# Interface mutations in a minibinder against a Planctomycetia cupin domain protein

Target, a cupin domain protein from Planctomycetia (possibly one domain of a longer chain): MQQNLFGNIPSSLPDELIETLASGDKVRVERIVSQGHHSAEDFWYDQEEAEWVLLLKGNARLVFQDPAEAVELQPGDYVLIAAHRKHRVDWTAPDTQTIWLAVFFRESTDD

Starting design, a 90-residue minibinder: NNYFFESEREEYQERVYRQFVRALRRLRRRIEEFPDDEEVIEEAKREAYNLMDQIEELYEKGIIDEEMFELLEEVFEEFMEYVEEALARQ

The predicted pose of the binder on its target:
């Protein structure tokens, strides 16, 4: 049965909506819906999993450390976040919903 | 101006709290999805410690206050109890 990533989104989002869409052996697919939500400054994610994330709708900015980088995202843009690459969400558009598709997985040279 | 300082600090602390709780909830869900995978449990533990280490630094710098730090420690300890229970089932 088909489903639509733009459907079944509540009109009020006090926090980001995060849903697991599929999971398998060491792989997880999530939909993330933001509307103005962003990470606390100087509070960084450092993940054991690699993350491939696609912005489907809306606008956002991701910031990274080591090296320091800022990435502006438009619909259709994606980023591969390597395991342990420190990152945070600096901004998501407050006047629309930003819809992300994220795939978490293990890198092939896991030592 | 105490109003601006207190308002901004309270807002920042609340964001750290919500972000931490959400992160730990996602880690717990990952463990629940792979309950027999000790590596997944240990990875979640390391990710939680990384966040808590940053929270300790924010506290040492005076960016978050003692009341908020104690709340964050409580959330962390509850998560760690769950992690130890999950490891014990292995």
């Amino acid at each position: 049965m088909q489903q639509n990533l733009f459907g079944n989104i509540p009109s009020s989002l006090p926090d980001e909506l995060i849903e697991t869409l599929a999971s398998g052996d060491k792989v997880r697919v999530e939909r993330i819906v933001s509307q103005g939500h962003h990470s606390a400054e100087d509070f960084w994610y450092d993940q054991e999993e690699a993350e491939w994330v696609l912005l489907l709708k809306g606008n956002a900015r991701l910031v990274f450390q080591d090296p320091a980088e800022a990435v502006e995202l438009q619909p259709g843009d994606y980023v591969l976040i390597a395991a342990h690459r420190k990152h945070r969400v600096d901004w998501t558009a407050p006047d629309t919903q930003t819809i992300w598709l994220a795939v978490f997985f293990r890198e092939s040279t896991d030592d | 101006n105490n109003y601006f300082f207190e308002s901004e600090r309270e807002e920042y602390q609340e964001r750290v709290y919500r972000q931490f709780v959400r992160a730990l909830r996602r880690l717990r869900r990952r463990i629940e999805e792979f309950p027999d995978d000790e590596e997944v449990i240990e990875e979640a533990k390391r990710e939680a410690y990384n966040l808590m280490d940053q929270i300790e630094e924010l506290y040492e710098k005076g960016i978050i206050d003692e009341e908020m730090f104690e709340l964050l420690e409580e959330v962390f300890e509850e998560f760690m109890e769950y992690v130890e229970e999950a490891l014990a089932r292995q």

The site combines a target loop running from H38 to E49, rich in acidic and aromatic residues, with a strand surface around target I18 and E30. The binder's first helix reaches the loop with Y12, R15, V16 and Q19, and the strands with R22 and R26. Its second helix follows the loop from target F43 to E48.

All structures and outcomes here are computed, with each verdict resting on a predicted interface score and none on an experiment. Each candidate is compared with the incumbent, the best design so far. Residues belong to the binder unless marked as the target's.

## E47→M and N50→A

Together, E47→M and N50→A in the second helix cause a large predicted loss. E47 lies against target Q47 and E48 and hydrogen-bonds to the latter's backbone. Methionine keeps the contact but cannot make that bond, while alanine gives up the contact of N50 with target D46. This stretch may need polar partners, although the mutations are not separated.

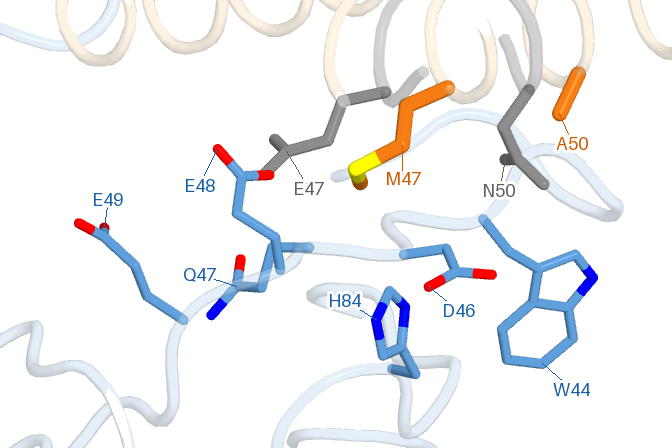
E47→M and N50→A near target D46, Q47 and E48, with old side chains in gray, new ones in orange and target residues in blue. Here and below, any dashes link polar atoms that lie close in one sampled model; a bond that most other predictions lack is treated as absent in the text.

## D37→N, E39→Y, E47→K and L58→R

The candidate carrying D37→N, E39→Y, E47→K and L58→R is far inferior by the score. In the incumbent, D37 and E39 pair with target K26, E47 bonds to the backbone of target E48, and L58 grazes target D42. The candidate cannot be placed reliably on the target, so its contacts offer no explanation.

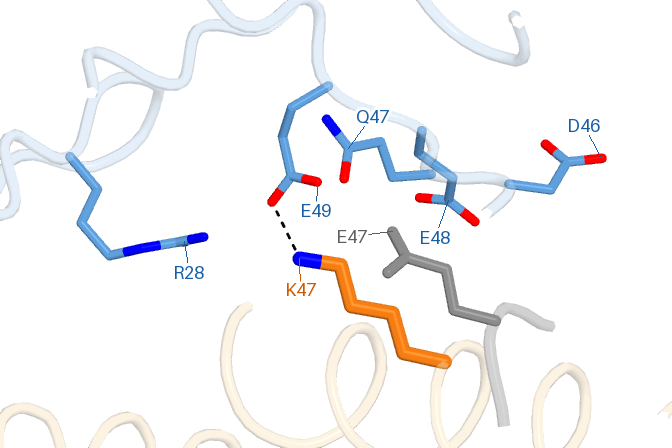
E47→K with target D46, Q47, E48 and E49.

## R26→N and R46→H

Predicted affinity falls with R26→N and R46→H. In the first helix, R26 rests on target I18 and forms a salt bridge with target E30, whereas the shorter asparagine only brushes target I18. In the second, histidine replaces the R46 salt bridge to target E48 with a hydrogen bond. Losing charge pairing at either site could account for the decline.

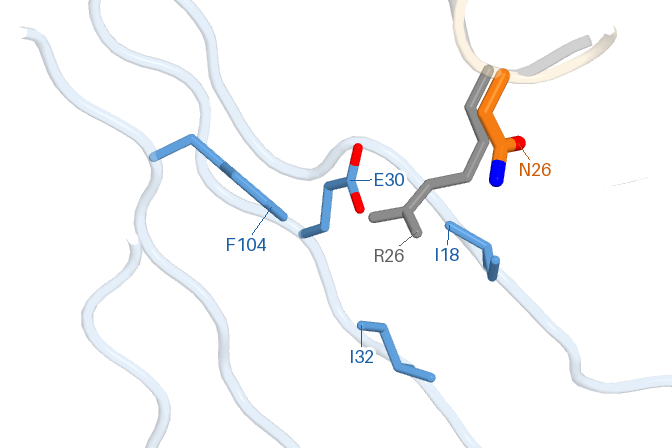
R26→N with target I18, E30, I32 and F104.

## I63→K

I63→K, in the loop after the second helix, is predicted to boost binding. Isoleucine makes no lasting contact here, but lysine forms a salt bridge with target D42, the likely source of the gain. Elsewhere, F20 settles against target F43, R15 hydrogen-bonds to target H38, and R18 to the backbone of target P14. This candidate becomes the incumbent.

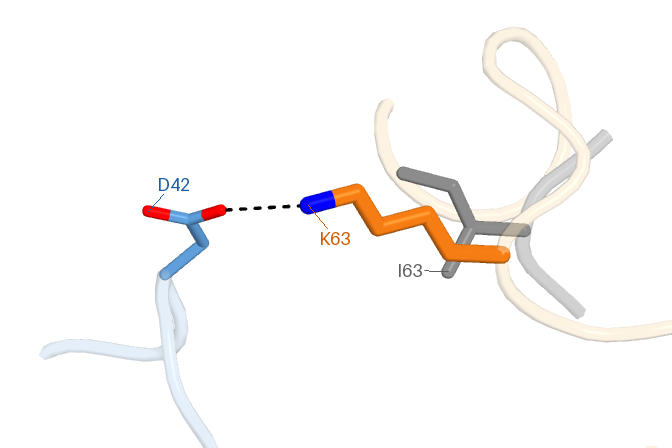
I63→K with target D42.

## V40→I

V40→I leaves predicted affinity essentially unchanged. Both side chains at this second-helix position only skim target R106, so the extra carbon finds no new partner. L58 gains contact with target F43 and E39 loses its bridge to target K26, with no net benefit. The incumbent stays.

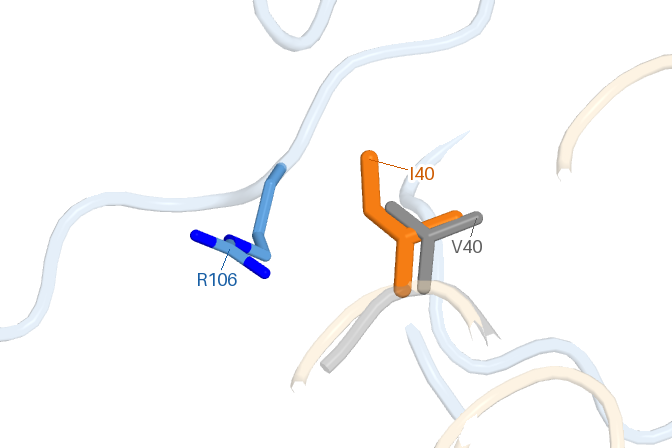
V40→I with target R106.

## E39→L and R46→Q

The pair E39→L and R46→Q is inferior by the score. Leucine drops the E39 salt bridge to target K26 and finds no other partner. Glutamine still lies against target E48 but lacks the charge to pair with it. As with histidine at 46, the loss of that bridge is a plausible cause, though not an isolated one.

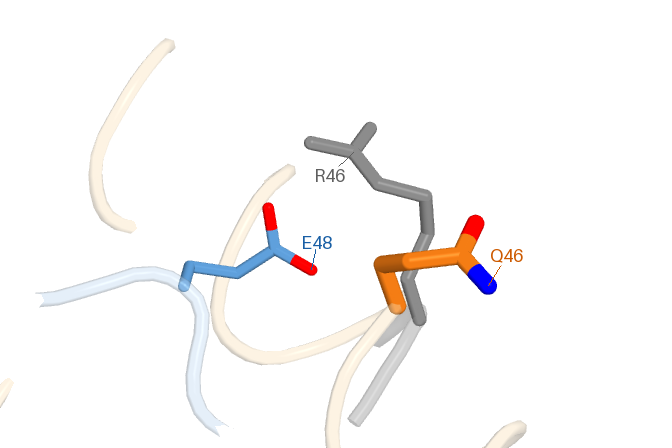
R46→Q with target E48.

## Q19→K, R29→K, F34→M and L51→M

Predicted affinity falls sharply with Q19→K, R29→K, F34→M and L51→M. Q19 sits among target S39, F43 and Y45, hydrogen-bonding to the backbone of target A40 and F43. Lysine keeps the bond to target F43 and adds one to target S39, but loses that to target A40. Position 29 remains peripheral, position 34 shifts from target G24 to D25, and M51 touches target F43 as leucine does. The altered bonding at 19 is a reasonable suspect.

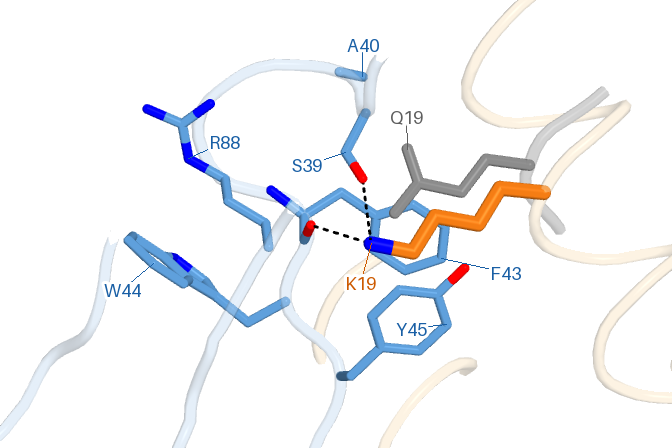
Q19→K with target S39, A40, F43 and Y45.

## Q19→M and E33→R

Combining Q19→M with E33→R is predicted to diminish binding. Methionine occupies the same niche as glutamine but makes none of its backbone hydrogen bonds. At the end of the first helix, arginine forfeits the E33 hydrogen bond to target T20. Either polar loss may contribute.

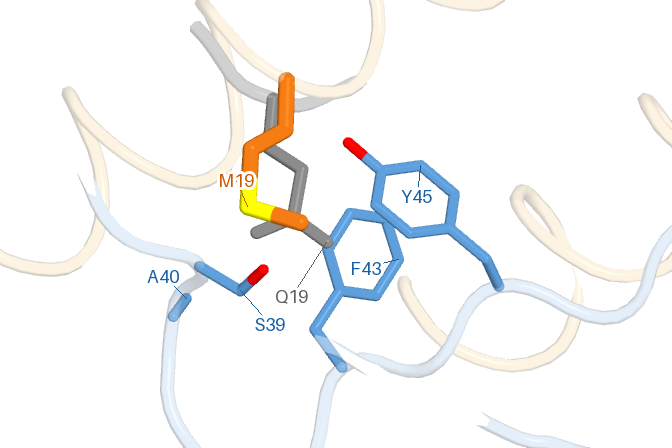
Q19→M with target S39, A40, F43 and Y45.

## Q19→L

Q19→L alone produces a large predicted loss. Leucine touches target S39, A40 and F43, but the backbone hydrogen bonds and the contact with target Y45 disappear, and V16 parts from target F43. This isolates position 19 as important. Glutamine's amide, able both to donate and to accept hydrogen bonds, probably satisfies backbone groups that a hydrocarbon can only cover.

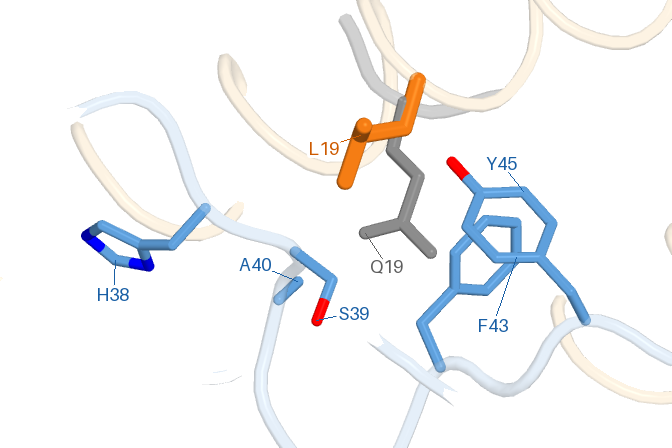
Q19→L with target S39, A40, F43 and Y45.

## V16→L, E33→D, R46→Q and E47→S

The score is inferior for V16→L, E33→D, R46→Q and E47→S together. L16 keeps target F43 and adds target A40, while the shorter D33 loses the bond to target T20. Q46 disengages from target E48, and S47 hydrogen-bonds to that residue without the broader contact that glutamate makes. The weakened hold around target E48 resembles that in earlier losses, but no single mutation can be blamed.

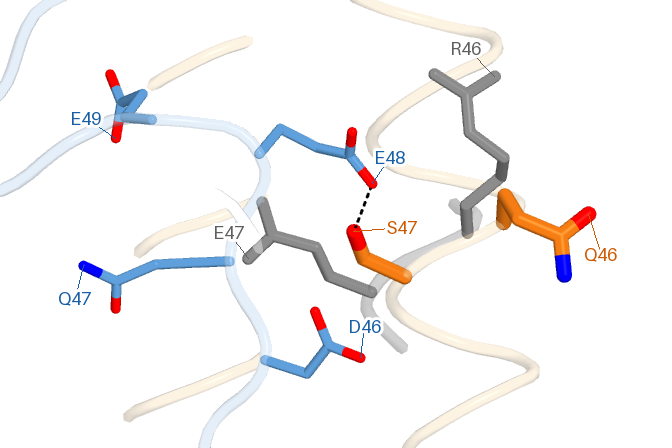
E47→S and R46→Q with target D46, Q47, E48 and E49.

## E39→Q

E39→Q is neutral by the score, and the incumbent is retained. The salt bridge to target K26 gives way to a glancing contact with target R106. That bridge therefore appears dispensable, which makes R46→Q the likelier cause of the earlier loss with E39→L, although leucine and glutamine need not behave alike.

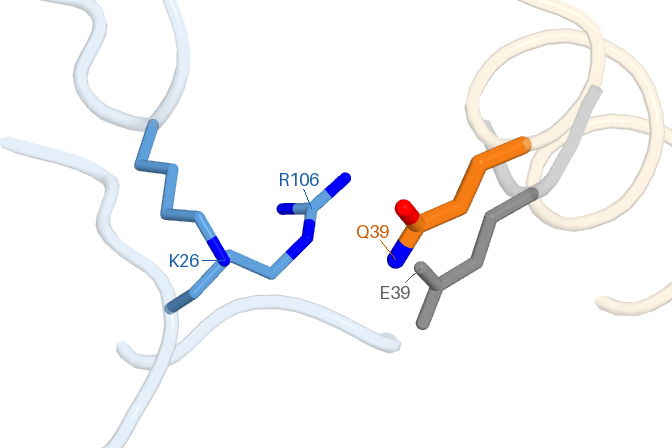
E39→Q with target K26 and R106.

## R22→Y

Predicted affinity holds steady with R22→Y. Arginine pairs with target D15 and E16 and leans on target I18. Tyrosine lies against target D15 and I18 and hydrogen-bonds to the backbone of target E16, apparently compensating for the lost charge. The mutation is not carried forward.

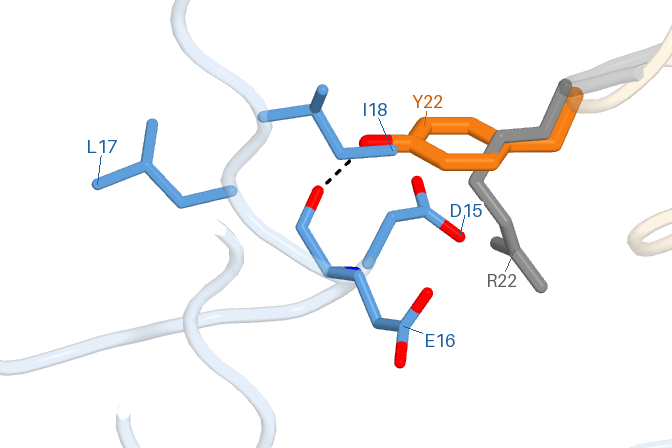
R22→Y with target D15, E16 and I18.

## D37→N and V40→I

D37→N with V40→I yields a predicted gain. In the loop between the first and second helices, N37 abandons the salt bridge to target K26 and only brushes target D25, against which I40 now rests. R30 gains hydrogen bonds to target S23 and the backbone of target G24 and D25.

Because V40→I alone is neutral, the gain seems to require D37→N, by itself or in concert with isoleucine. Removing a negative charge near target D25 may allow a closer approach. Both mutations enter the incumbent.

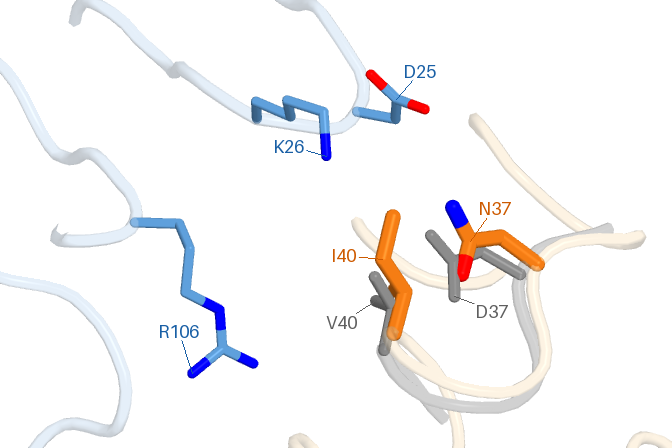
V40→I and D37→N with target D25, K26 and R106.

## F5→T, R15→I, L51→M and E70→D

The combination of F5→T, R15→I, L51→M and E70→D is superior by the score. In the first helix, I15 keeps contact with target H38, S39 and A40 while shedding arginine's hydrogen bonds to target H38. M51 preserves the contact with target F43. Position 5, in the N-terminal loop, and position 70, in the third helix, stay clear of the target. The contacts do not explain the gain, and all four mutations are carried forward together.

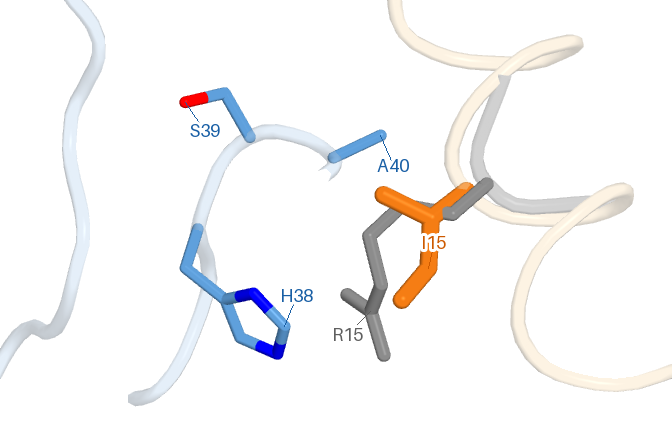
R15→I with target H38, S39 and A40.

## R30→N and E39→S

R30→N and E39→S bring a predicted loss. Late in the first helix, R30 bonds to target S23, G24 and D25 and forms a salt bridge with target E49, despite the nearby positive charge of target R28. Asparagine loses these interactions, probably for lack of reach and charge. E39, which in this incumbent pairs with target R106, keeps only a hydrogen bond as serine. The earlier tolerance at 39 points toward R30 as the main cause, without establishing it.

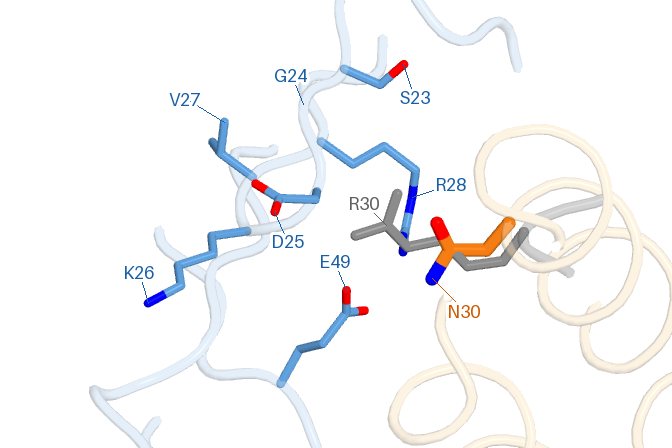
R30→N with target S23, G24, D25, R28 and E49.

## Q19→M and E33→P

With Q19→M and E33→P, predicted affinity falls. Methionine again retains the surrounding contacts without the backbone hydrogen bonds. Proline removes the bond that E33 now makes to target S23 and may distort the end of the helix, since R30 also lets go of target S23 and G24.

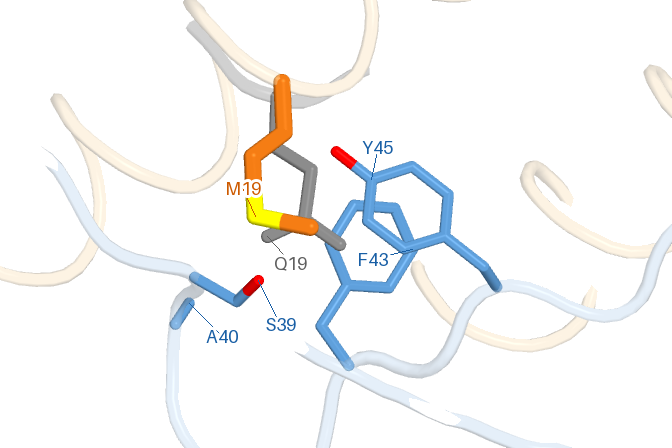
Q19→M with target S39, A40, F43 and Y45.

## Q19→R and F20→Y

Q19→R and F20→Y are predicted to diminish binding greatly. Arginine reaches target D15 for a salt bridge and bonds to the backbone of target H38, but gives up glutamine's bonds to target A40 and F43. Y20 keeps phenylalanine's contact with target F43, while V16 and N50 lose their target contacts. A new salt bridge seems a poor substitute for the amide's fit, though the added hydroxyl at 20 may also contribute.

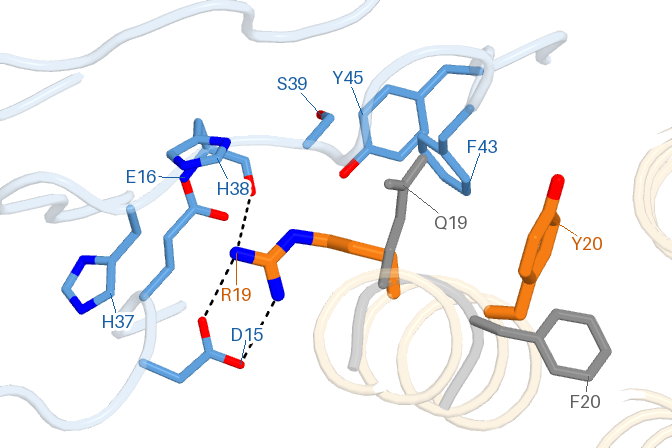
Q19→R and F20→Y with target D15, H38, S39, F43 and Y45.

## Final design

The best design carries F5→T, R15→I, D37→N, V40→I, L51→M, I63→K and E70→D. It is far superior to the start by the score, and its interface is predicted with confidence.

Final sequence: NNYFTESEREEYQEIVYRQFVRALRRLRRRIEEFPDNEEIIEEAKREAYNMMDQIEELYEKGKIDEEMFDLLEEVFEEFMEYVEEALARQ

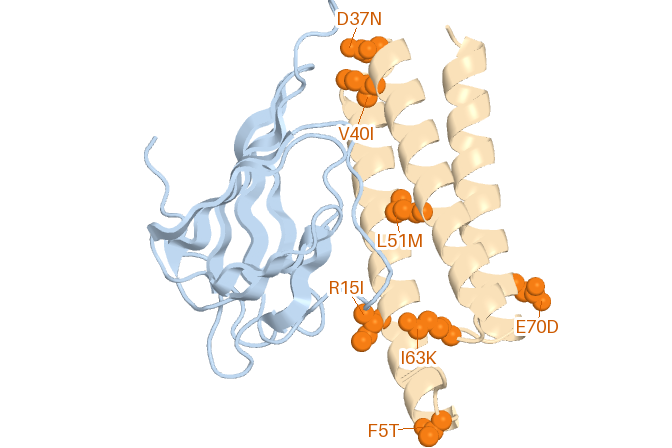
The final complex, with the target in pale blue, the binder in pale orange and side chains that differ from the start as orange spheres.

## What the predictions favor

The predictions favor a binder that grips the target's H38–E49 loop, with glutamine at 19 bonding to the backbone of target A40 and F43. Every replacement tried there loses the bond to target A40 and lowers predicted affinity, though only leucine is tested alone. Around Q19, the modelled interface covers target F43 with the hydrophobic V16, F20, M51, I55 and L58, while Y12 and I15 lie along target H38–E41.

Long, basic side chains suit the surrounding acids. The clearest case is K63 opposite target D42. Combined mutations also support keeping R26 for target E30, R46 for target E48 and R30 for target E49 and S23–D25, along with the polar E33, E47 and N50. Near target D25, the neutral N37 together with I40 is preferred.

Not every salt bridge matters equally: those to target K26 appear expendable, and tyrosine serves about as well as arginine at 22. The changes to avoid are hydrophobic or basic replacements at 19, shorter neutral residues in place of R26, R30 or R46, and mutations that strip polar contacts from target D46–E48.